A binder at this site has to deal with two kinds of chemistry at once: exposed hydrophobic side chains on a sheet and a neighboring loop, and the acidic and polar groups around them. The target is a phage tail terminator family protein from Weissella cibaria, and the binder is a nanobody. All structures and binding outcomes here are computed, with nothing measured in the lab.

Target sequence: MDIASVVATTLKRLFPGVPVNRETQADGSFTMPSFFVSELETQATSKPNEEQMRRYNFNVVYLLDPNGPQAEQNALAKDVILSQMDYLTDESGKELYKTKGLTTDINDGDLSISFYVQVRMQKESGAPFDEGQMTHKEGLKDG

Starting nanobody: QVQLQESGGGLVQPGGSLRLSCAASGTIKNSILLGWYRQAPGKERELVASILNTGGTAYAESVEGRFTISRDNVKNTLYLQMNSLKPEDTAMYYCRDHFRRSWGQGTQVTVSS

Modelled complex:
């Protein structure tokens, strides 16, 4: 399960032309503006019926273009995130993951974005079943 | 989160050089993105330079070619080498860990004859 890839795909869709860099790819090359996605600790809770609930936590930093108006860039990016990132979508657009605890903070030139995603897993296989896809198919389009 | 402490500022003539340091009270080895900002009197704080944990860098156009950001993950220190300083570089300079959202207290750089 690579939820970080879904985060990156969603950000690329919302901000065309803005690179999205993942912590694990740390290739040393980047431009401005860009997003940097950090996976935080993943939490797991065992459930009956050999199920597991996983909480994937993320922190995202928007690094603005210092050669343009800085406060406006952060404010615009913040508005796009808050208005349009209730759900993460994969490249196909068929899987939706609800962002939870979505918060933003602009602190003297930085925009930081925090949220988590919950996924129900079948233990021993590590494969998701129903949690994200049920939400994708049934409820997430309404919200 | 760790404390950040800037040092190395001072008064310098135009064309001069300074090296700023930012000491962290804890490890920066896992700090993905570090940066330097500055704030001139009457202006908003602005991004000057950023550096990845892998060494990739990015600079504001106004300082590119004159300033060099670097990091020492063993000493937990971020640096800004400032060359060919101009009066418009006069500002309070702050270091930042972008993901930990930490600021230092700043170090003053003043460029005047």
């Amino acid at each position: 399960m690579d939820i970080a890839s879904v985060v990156a795909t969603t950000l690329k869709r919302l901000f065309p032309g803005v690179p999205v860099n993942r912590e694990t790819q740390a290739d040393g090359s980047f431009t401005m503006p860009s997003f940097f996605v950090s996976e935080l600790e993943t939490q797991a809770t065992s459930k009956p019926n050999e199920e597991q609930m996983r909480r994937y936590n993320f922190n995202v930093v928007y690094l603005l273009d210092p050669n343009g108006p800085q406060a406006e860039q952060n404010a615009l990016a913040k508005d796009v995130i808050l208005s349009q990132m209730d759900y993460l979508t994969d490249e196909s657009g068929k899987e939706l993951y609800k962002t939870k605890g979505l918060t933003t903070d602009i602190n003297d030139g930085d925009l930081s974005i925090s949220f988590y995603v919950q996924v129900r897993m079948q233990k021993e296989s590590g494969a998701p079943f129903d949690e994200g896809q049920m939400t994708h198919k049934e409820g997430l389009k309404d919200g | 989160q760790v404390q950040l402490q800037e040092s190395g500022g001072g008064l310098v003539q135009p064309g001069g050089s300074l090296r700023l340091s930012c000491a962290a009270s804890g490890t920066i080895k896992n700090s993905i993105l570090l940066g330097w900002y500055r704030q001139a009197p009457g202006k908003e704080r602005e991004l000057v330079a950023s550096i990845l944990n892998t060494g990739g860098t990015a600079y504001a156009e106004s300082v590119e070619g004159r300033f060099t950001i670097s990091r020492d993950n063993v000493k937990n220190t971020l640096y800004l080498q400032m060359n060919s300083l101009k009066p418009e570089d006069t500002a309070m300079y702050y270091c930042r860990d972008h993901f930990r959202r930490s600021w230092g207290q700043g170090t003053q750089v003043t460029v005047s004859s």

Residues are numbered sequentially along each chain, not by an antibody scheme. Each variant is compared with its parent, the best design so far.

The first variant is G56F, in CDR2, where the glycine only grazes target G28 and F30. Predicted binding gets far worse, and the nanobody cannot be placed with confidence. The loop may need glycine's flexibility or lack room for a ring.

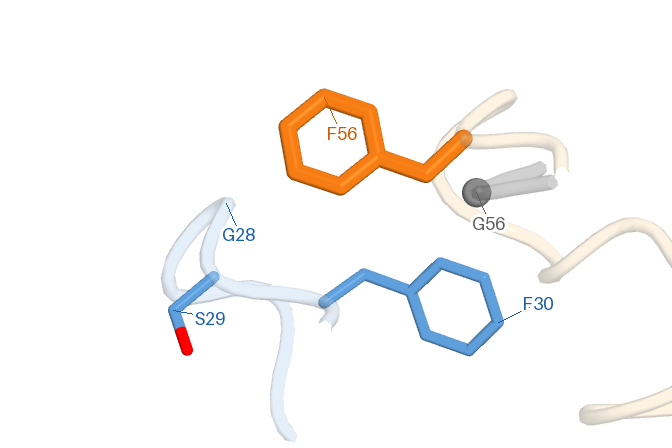
G56F near target G28, S29 and F30, with the old side chain gray, the new one orange and target residues blue. In every panel, a dashed line is a polar contact in that particular model; the text follows the consensus of the predictions, so the two can differ.

I32F changes a CDR1 isoleucine that rests against target E23. The predicted outcome, compared with the parent, is a gain. The phenylalanine keeps that contact and reaches target R22 and F36, suggesting that a broad ring covers surface the isoleucine leaves open. I32F is carried forward.

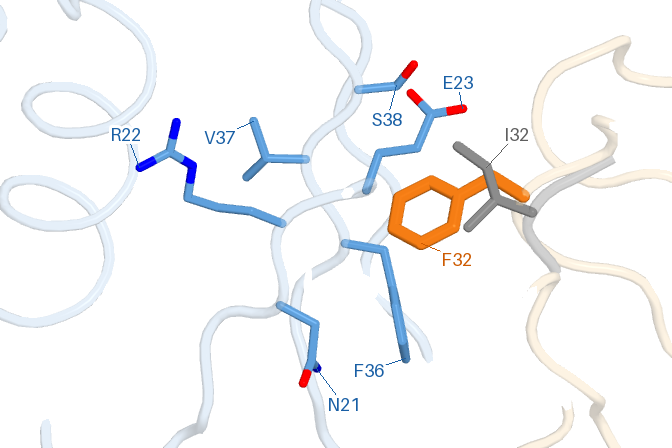
I32F with target R22, E23 and F36.

L52I+R96D+F99M changes a leucine touching target F30 and F36, an arginine salt-bridged to target D110, and a phenylalanine lying across target F36, S38, N59, V60 and V61. Here the computed call is that binding is sharply down, with no reliable pose. Putting aspartate near target D110 could cause repulsion, but the blame cannot be assigned to one mutation.

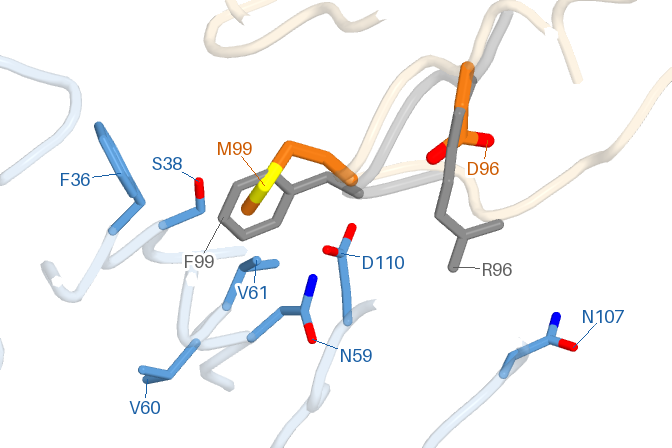
F99M and R96D with target F36, N59, V61 and D110.

F99I alters only that CDR3 phenylalanine on the target's sheet. Predicted affinity worsens. The isoleucine makes a backbone hydrogen bond to target N59 but loses the ring's packing, probably because a shorter, branched side chain cannot span the strands.

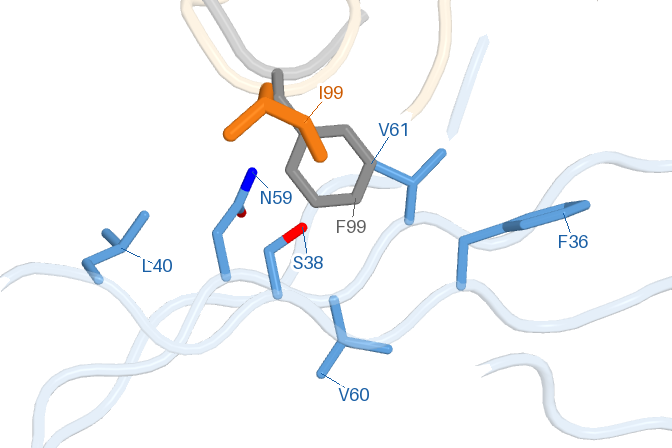
F99I with target F36, S38, N59 and V61.

R101K replaces a CDR3 arginine that leans on target D105 and forms a salt bridge with it. According to the prediction, this variant binds about as well as the parent. Lysine trades those contacts for a hydrogen bond to target S112, which may roughly compensate. The parent keeps R101.

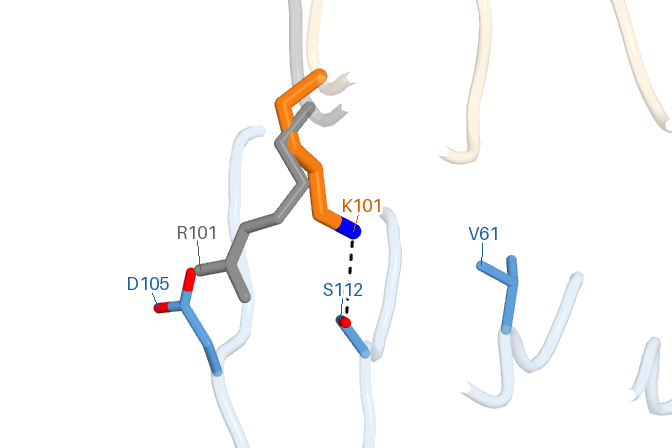
R101K with target V61, D105 and S112.

H98Y changes a CDR3 histidine that touches target V61 and L63 and hydrogen-bonds to D110. Modelled binding is improved. Tyrosine packs against all three, although the histidine's hydrogen bond goes, as does one from binder Y37 to target D110. Fuller coverage by the larger ring seems to outweigh those losses, and H98Y joins the parent.

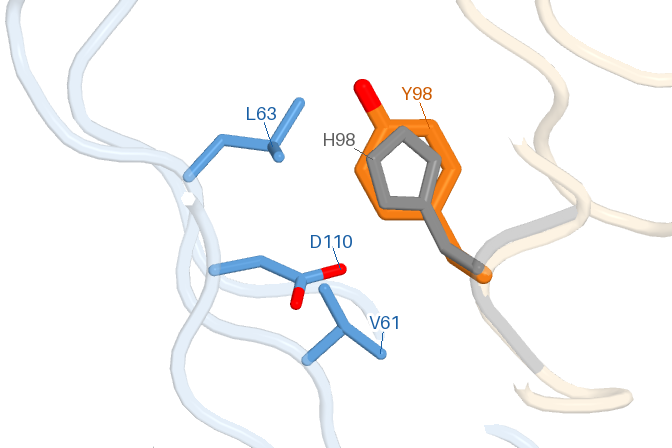
H98Y with target V61, L63 and D110.

Next comes R96P, at the CDR3 arginine paired with target D110. Binding is expected to get far worse, and no dependable complex emerges. Proline cannot make the salt bridge and may also distort the base of the loop, so either charge or shape could be responsible.

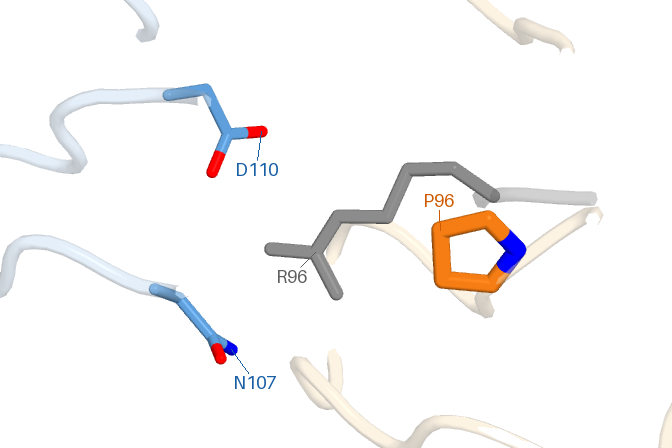
R96P, laid onto the parent's pose, with target N107 and D110.

L33R replaces a CDR1 leucine seated against target F36 and L63. Relative to the parent, the predicted result is a large loss. There is no trustworthy pose to inspect, but burying a charge against those hydrophobic residues is likely to be costly.

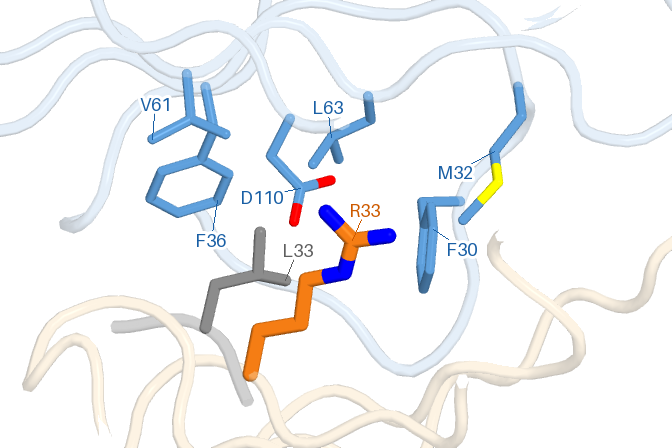
L33R with target F36, V61, L63 and D110.

Y59I+Y98N+F99M changes a CDR2 tyrosine that just brushes target M32, along with the CDR3 rings covering the sheet around target V61. The call for modelled binding: down. I59 remains marginal, while N98 hydrogen-bonds to target D110 and still touches V61 but gives up L63. Binder M99 retains most of the phenylalanine's contacts and adds a backbone hydrogen bond to target N59. Reduced aromatic coverage is a plausible cause, though the individual effects are not separated.

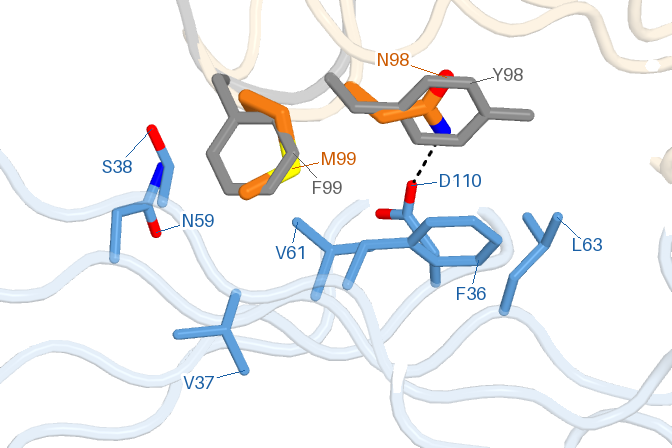
F99M and Y98N with target F36, N59, V61, L63 and D110.

S50A+T54N+A58S lies within CDR2, where S50 touches target F30, T54 touches target D27, and A58 touches target F30 and M32. Computed affinity improves. Positions 50 and 58 keep their partners, while N54 hydrogen-bonds to the backbone of target Q25 and A26. Those bonds may help hold the target loop, but no mutation here is tested alone. All three are carried forward.

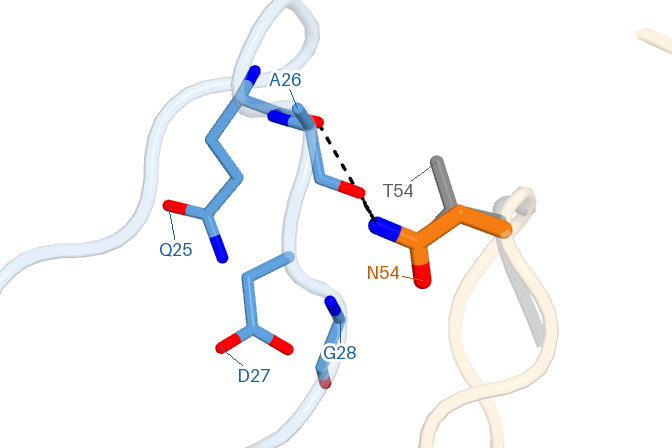
T54N with target Q25, A26, D27 and G28.

S58E changes the new serine beside target F30 and M32. The prediction has this variant binding worse than the parent. Glutamate keeps both contacts and adds target T31, but binder L33 loses touch with target L63. A long, charged side chain may sit poorly on this hydrophobic stretch.

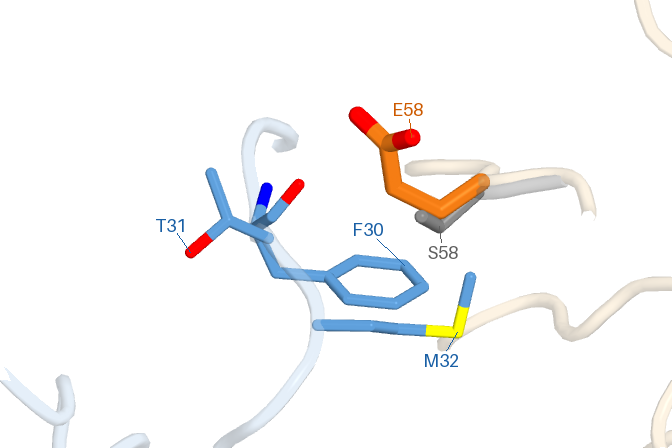
S58E with target F30, T31 and M32.

F32L+L33K+Y98K alters the ring against target R22, E23, F36 and V37, the leucine on target F36 and L63, and the tyrosine over target V61, L63 and D110. Predicted binding is severely impaired, and the nanobody shifts. L32 now meets target F36 and V61, K33 forms a salt bridge with target D110, and K98 touches target D108. The lysines may be abandoning the hydrophobic patch for its acidic border.

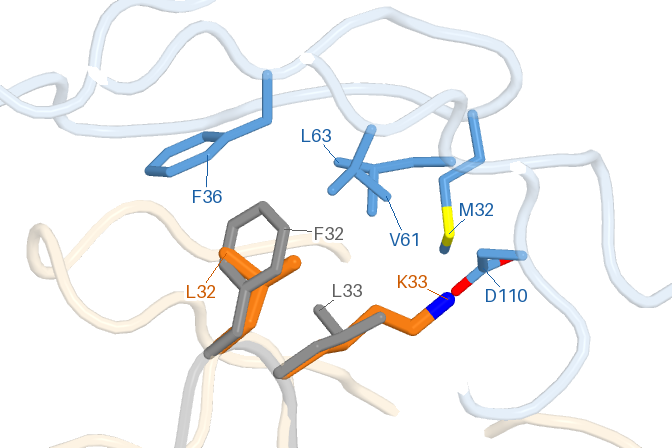
F32L and L33K with target F36, V61 and D110, the old binder laid onto the new pose.

F32L on its own replaces the ring spanning target R22, E23, F36 and V37. Here, modelled binding gets far worse. Leucine holds on to target E23 only, much like the original isoleucine, which suggests that hydrophobicity without the ring's reach is insufficient.

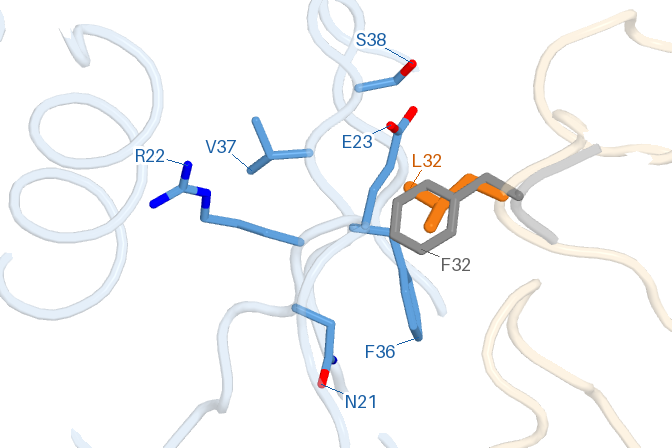
F32L with target R22, E23, F36 and V37.

F32N puts a small polar side chain in place of the same ring. Against the parent, the computed outcome is a large loss. Asparagine touches and hydrogen-bonds to target E23, but that apparently cannot replace the packing on target R22, F36 and V37.

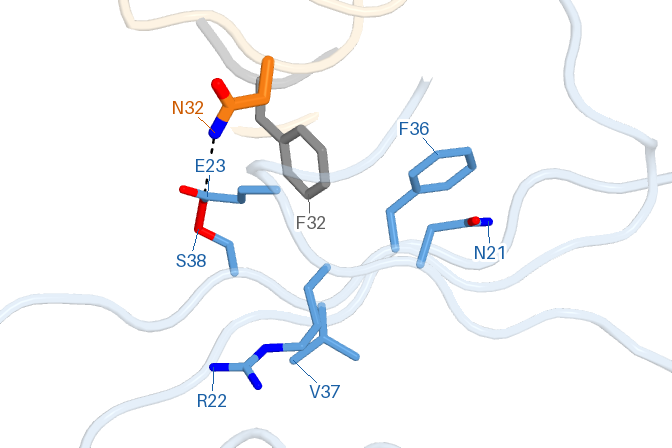
F32N with target R22, E23, F36 and V37.

L52M changes the CDR2 leucine that contacts target F30 and F36. The call this time is that predicted binding is up. Methionine keeps both aromatic partners and extends to target Q25, probably helped by its longer, flexible chain. Elsewhere, binder Y37 and W103 gain hydrogen bonds to target D110 and D108, respectively, which may contribute too. L52M is kept.

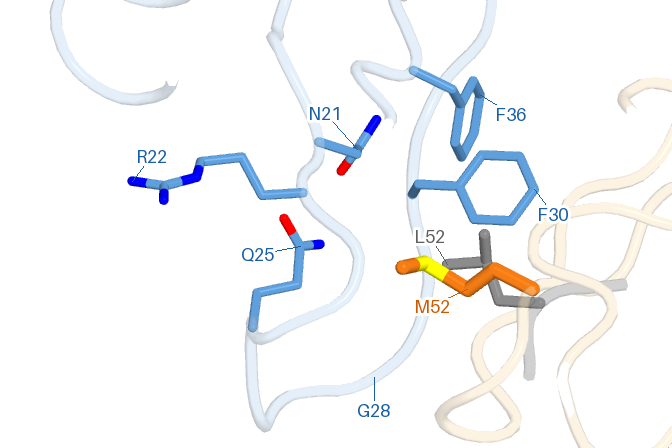
L52M with target Q25, F30 and F36.

The best design overall is I32F+S50A+L52M+T54N+A58S+H98Y. It is predicted to bind far better than the starting nanobody, with a confidently modelled interface.

Final sequence: QVQLQESGGGLVQPGGSLRLSCAASGTIKNSFLLGWYRQAPGKERELVAAIMNNGGTSYAESVEGRFTISRDNVKNTLYLQMNSLKPEDTAMYYCRDYFRRSWGQGTQVTVSS

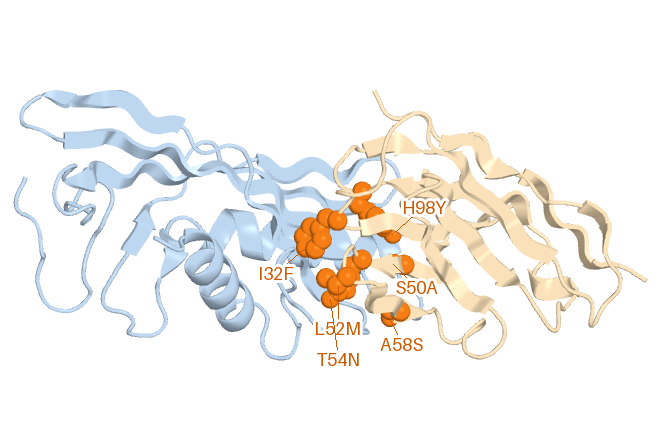
The final complex, with the target pale blue, the binder pale orange and side chains that differ from the start as orange spheres.

What the predictions favor on this target is broad aromatic coverage of its hydrophobic face. That means binder F32 reaching from target R22 and E23 to F36, binder Y98 over target V61 and L63, and binder F99 across the strands. Nonpolar L33 and M52 on the binder complete the cover around target F30 and F36. Along the target loop, small residues at binder positions 50 and 58 and a hydrogen-bonding asparagine at 54 are favored as a set.

At the acidic border, the favored design keeps positive charges: binder R96 for target D110, and arginine or lysine at binder position 101. The changes to avoid are charges at binder positions 33 and 58 of the kinds tried here, a bulky ring at 56, proline at 96, and smaller replacements for the aromatic residues at 32, 98 and 99, even when they bring a new hydrogen bond.